User: The target is a type II toxin-antitoxin system PemK/MazF family toxin from Campylobacter upsaliensis.

Target sequence: MILTRQGEIWLVNFYPSVGSEIQKLRPAVIVDDDSLATKMQNIRFIIPITSWRDKFDKHKAFIKIDSNQANGLSNTSAFSIKQAKYASLTRFHKKIGFVEQDLIIKLHERFIYFLNPYLKIVDSRFN

Starting nanobody, numbered sequentially: DVQLQASGGGSVQAGGSLRLSCVASQNINRFWYMGWYRQVPGSQRERVALIAGGATDYAGSVEGRFTISRDNAKNSIYLQMNNLKPEDSAVYYCRAADDDDYWGQGTQVTVSS

Every effect on binding described here is computed from modelled structures rather than measured.

Would W32->Y with D57->L likely compromise the nanobody's hold on the target?

Model: Yes, the predicted hold weakens greatly. In the parent sequence, W32 in CDR1 lies against target R26, P27 and T50 and hydrogen-bonds to S51, while D57 in CDR2 meets target K94. The mutant has no reliable pose, so its contacts are unknown. The smaller ring or the lost charge could be responsible.

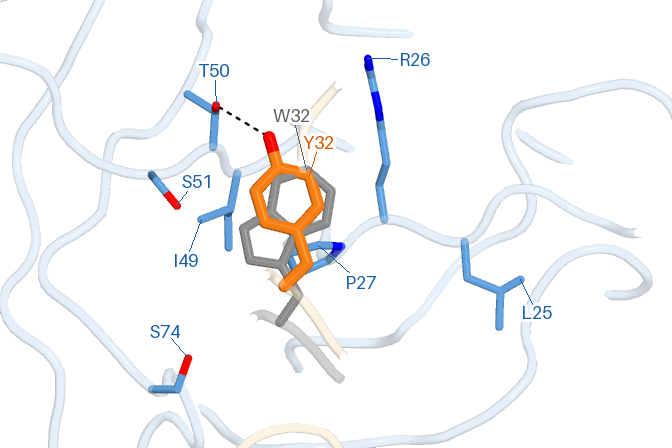
W32->Y near target R26, P27, T50 and S51, with the old side chain gray, the new one orange and target residues blue. The close-ups each come from a single predicted structure, whose polar contacts are dashed; a bond that most other predictions lack is treated as absent in the text.

User: Would A55->V with A97->V help or hurt the interaction?

Model: Help, in the prediction. V55 in CDR2 keeps alanine's contacts with target K94 and I96, and V97 in CDR3 rests against target K24, which alanine only grazes. The valines plausibly cover more nonpolar surface, including the lysines' hydrocarbon stems. Binder D57 gains a salt bridge to K94, though binder T56 and D100 lose backbone hydrogen bonds. Both mutations enter the parent sequence.

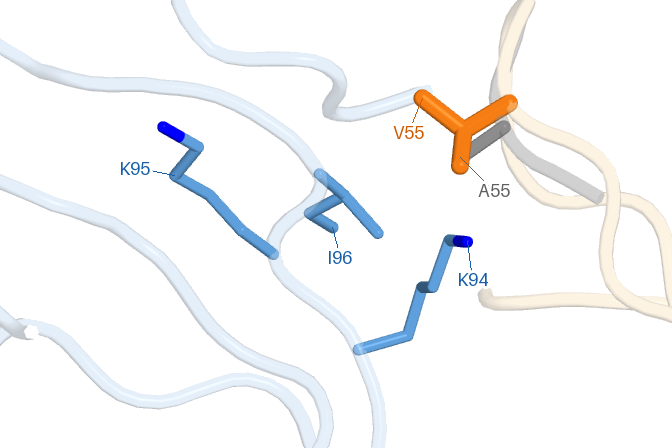
A55->V beside target K94, K95 and I96.

User: Explain what N29->Y with D57->W does to binding.

Model: It severely impairs predicted binding. In the parent sequence, N29 in CDR1 makes a backbone hydrogen bond to target S74, and D57 bonds to target H93 and pairs with K94. Tryptophan cannot supply that charge, a possible cause, but the mutant's placement is too uncertain to tell.

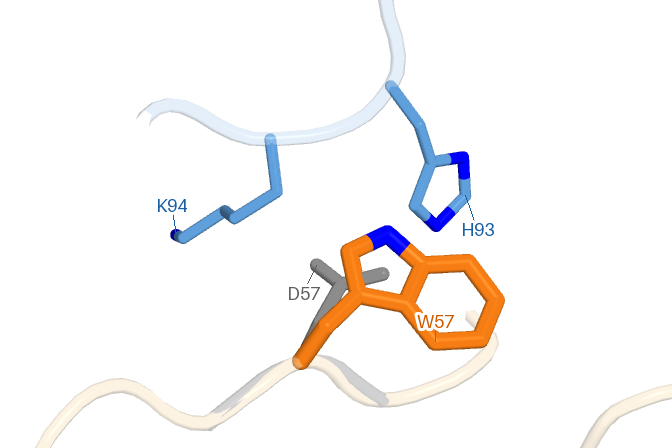
D57->W beside target H93 and K94.

User: Would W32->I with R95->N likely loosen the hold?

Model: Yes, the modelled hold is far weaker, with no dependable pose. Isoleucine lacks W32's broad ring and its hydrogen-bond donor for target S51. Asparagine may be too short to reach the backbone of target Q23 as R95 does from CDR3.

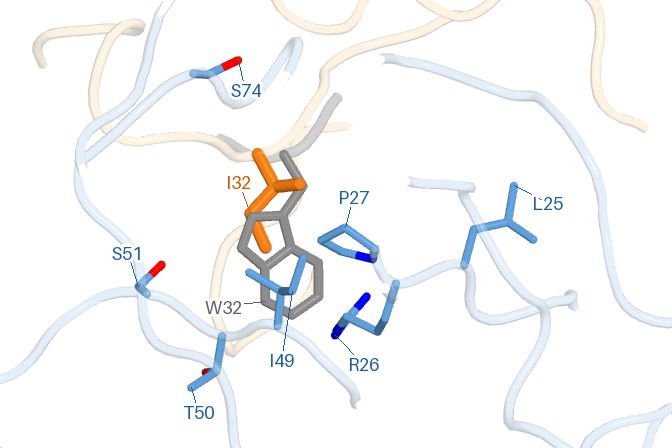
W32->I near target R26, P27, T50 and S51.

User: Would N29->S with R30->S help or hurt?

Model: Hurt, by a large predicted margin. Binder position 29 loses its backbone bond to target S74, while position 30 stays only lightly in touch with target S51 and N75. Closer contact between binder D101 and target K24 does not compensate. The original side chains may help shape CDR1.

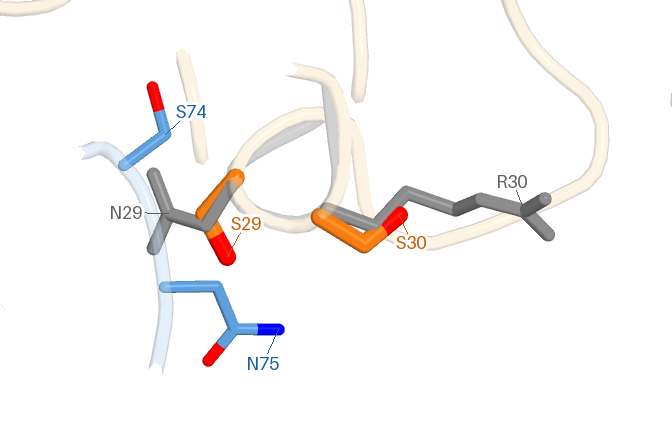
N29->S and R30->S near target S74 and N75.

User: What do L50->I and D57->E do to binding?

Model: They sharply impair computed binding. L50 in CDR2 sits against target L11, whereas I50 merely brushes target H93. E57 still bonds to H93 but loses the K94 salt bridge. Shape and reach seem to matter even when the chemistry is conserved.

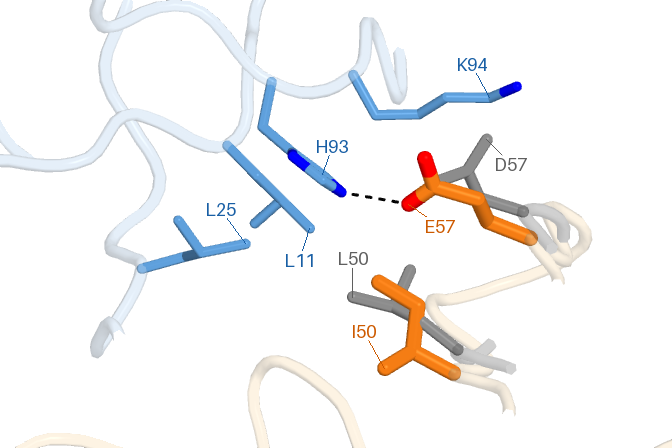
L50->I and D57->E near target L11, H93 and K94.

User: Would T56->D with D57->Q likely compromise the hold?

Model: Yes, heavily, according to the prediction. T56 only skims target K94, while D57 forms the salt bridge. Moving the negative charge one position along CDR2 apparently cannot replace that pairing, though the mutant yields no trustworthy pose to inspect.

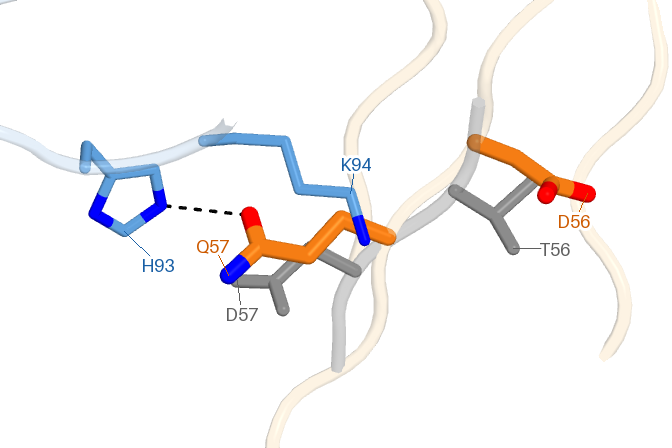
T56->D and D57->Q near target H93 and K94.

User: Would N29->Y with A52->M help or hurt?

Model: Hurt, and the predicted loss is large. Y29's backbone bonds to target N75 instead of S74. M52 in CDR2 presses against target L11 and I96, which alanine hardly reaches, and binder T56 regains its backbone bond to target K94. These contacts look favorable and do not explain the loss.

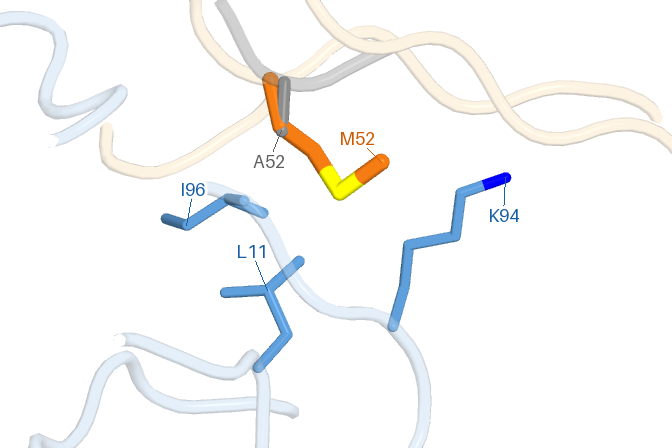
A52->M near target L11, K94 and I96.

User: Explain the effect of L50->F with D99->S.

Model: Predicted binding falls steeply, and no pose is convincing. Phenylalanine may be too bulky for L50's place against target L11. In CDR3, D99 bonds to target K24 through the backbone, hydrogen-bonds to T50 and pairs with R53. Serine offers less reach and no charge.

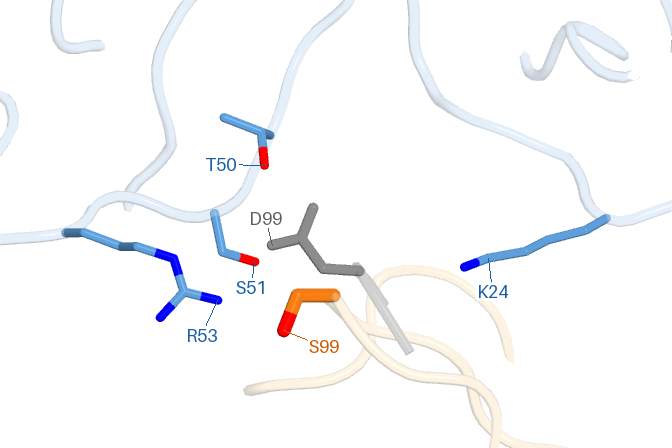
D99->S laid onto the parent sequence's pose, near target K24, T50, S51 and R53.

User: Would N29->Y with D101->Q likely weaken the hold?

Model: Yes, the hold is expected to weaken. Y29 keeps the backbone bond to target S74 here, but Q101 in CDR3 gives up aspartate's faint contact with target K24, and binder D99 loses its salt bridge to target R53. Less negative charge may suit this basic patch poorly, although the tyrosine could also contribute.

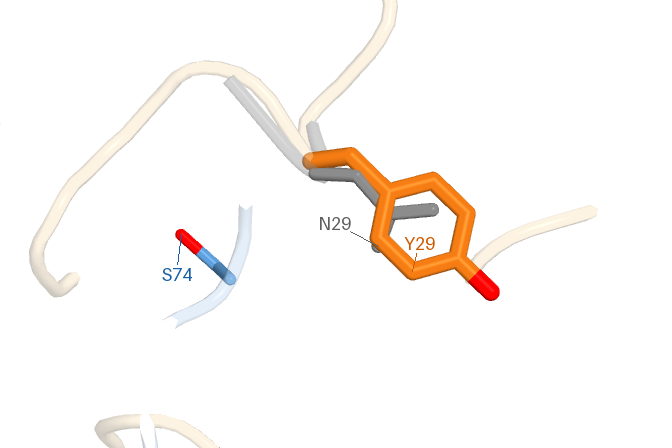
N29->Y beside target S74.

User: Would R30->I with D101->S help or hurt?

Model: Hurt, greatly, in the model. I30 makes a backbone bond to target N75, but S101 has no stable contact. Binder N29, W32 and D99 lose their bonds to target S74, S51 and R53 respectively, suggesting that the disturbance spreads through CDR1 and CDR3.

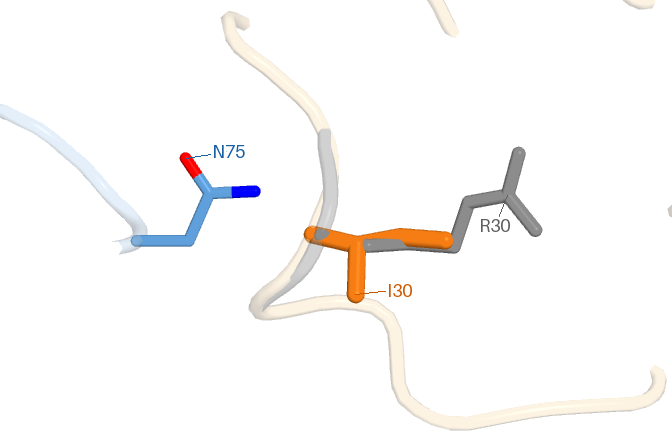
R30->I beside target N75.

User: What do D99->R and D101->N do to binding?

Model: They greatly impair predicted binding. R99 keeps the backbone bond to target K24 but loses the T50 bond and puts positive charge near target R53, probably turning attraction into repulsion. N101 makes no lasting contact.

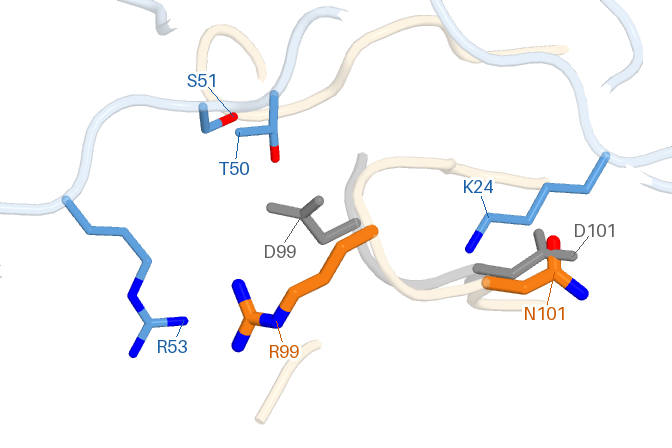
D99->R and D101->N near target K24, T50, S51 and R53.

User: Would T56->I with V97->I likely compromise the hold?

Model: Yes, the computed hold is much weaker. Binder I56 still just grazes target K94, and I97 still rests against target K24. The essentially unchanged contacts leave the drop unexplained.

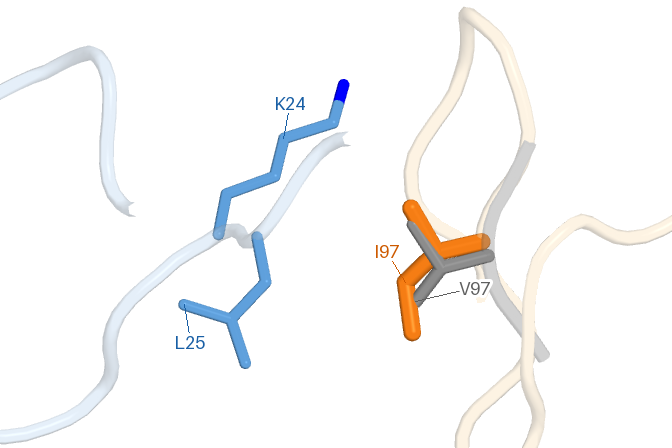
V97->I near target K24 and L25.

User: Would G54->R with D98->N help or hurt?

Model: Help, the prediction says. R54 in CDR2 lightly reaches target Q69, where glycine has no steady contact. N98 in CDR3 forms a backbone bond to target K24, which D98 only brushes. Binder D99 loses its salt bridge to target R53, so that pairing appears dispensable here. Neither mutation can be credited alone, and both join the parent sequence.

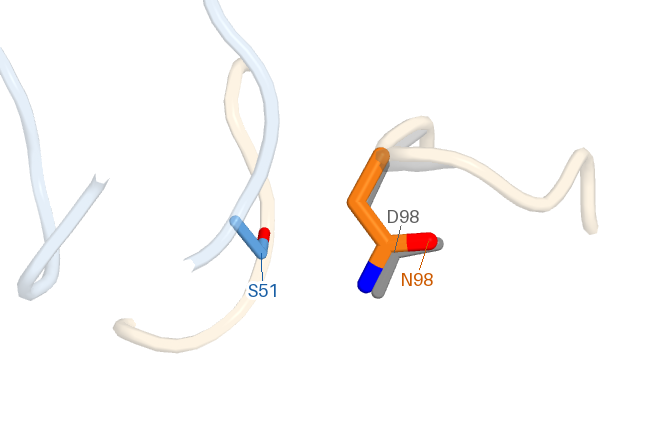
D98->N beside target S51.

User: Explain what N29->F with A52->L does.

Model: It strongly impairs modelled binding. F29's backbone bond moves from target S74 to N75, L52 lies against target L11 and I96, and binder R54 gains a bond to the backbone of target Q69. As with N29->Y and A52->M, the added bulk may displace the loops, but the contacts establish no cause.

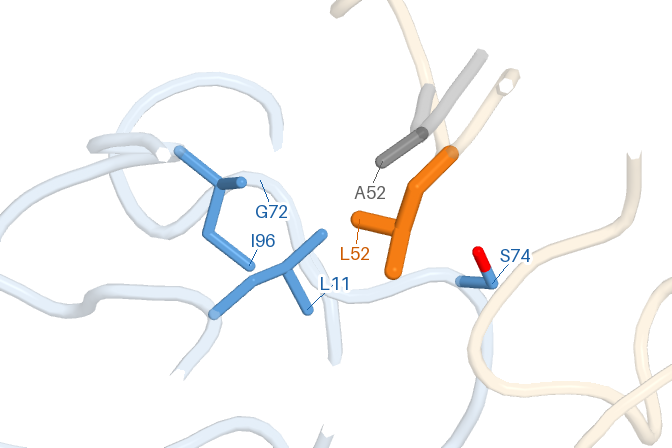
A52->L near target L11, S74 and I96.

User: Would V55->T with V97->A likely loosen the hold?

Model: Unlikely; the predicted hold stays about the same. T55, shaped like valine, keeps the contacts with target K94 and I96. A97 draws back from target K24, and binder R30 and W32 lose hydrogen bonds to target N75 and S51. The valines seem replaceable in this combination, but the parent sequence retains them.

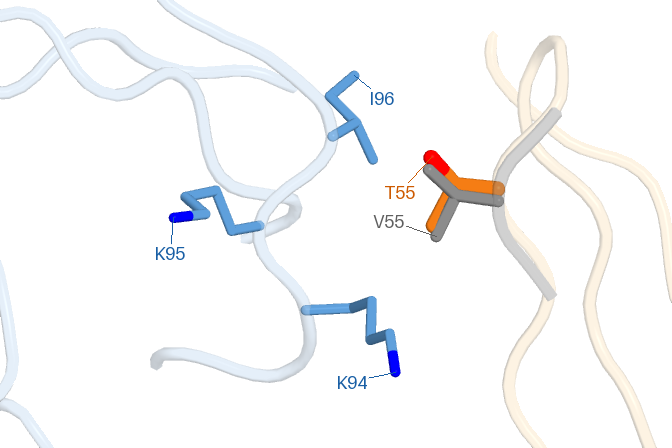
V55->T beside target K94, K95 and I96.

User: Which design is best overall, and what does this target want from a binder?

Model: The best carries G54->R, A55->V, A97->V and D98->N. It has a confidently modelled interface and far better predicted binding than the start.

Final sequence: DVQLQASGGGSVQAGGSLRLSCVASQNINRFWYMGWYRQVPGSQRERVALIAGRVTDYAGSVEGRFTISRDNAKNSIYLQMNNLKPEDSAVYYCRAVNDDDYWGQGTQVTVSS

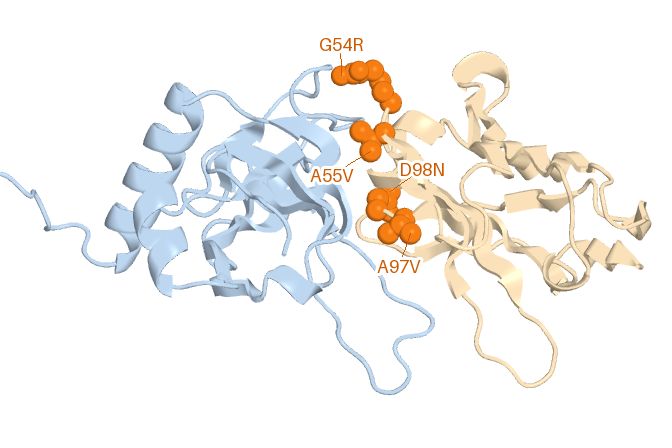
The final complex, with the target pale blue, the binder pale orange and side chains that differ from the start as orange spheres.

The predictions favor a CDR1 whose backbone meets target S74 and N75, with a broad W32 ring against target R26, P27 and T50, and Y33 against target L11 and L25. In CDR2, they favor leucine at 50 against target L11, a compact branched side chain at 55 by target K94 and I96, and a short acid at 57 for target H93 and K94. R54 is favored together with N98.

In CDR3, R95 reaches the backbone of target Q23, a small nonpolar residue at 97 and the backbones of N98 and D99 meet target K24, and D99 also bonds to target T50. Framework R45 and W103 cover target I22, and R47 bonds to target H93.

The predictions argue against positive charge at binder position 99, bulk at 52, and replacing N29, R30, W32, L50, T56, D57, R95 or D101. Because every mutation comes paired with another, each of these cautions is an inference.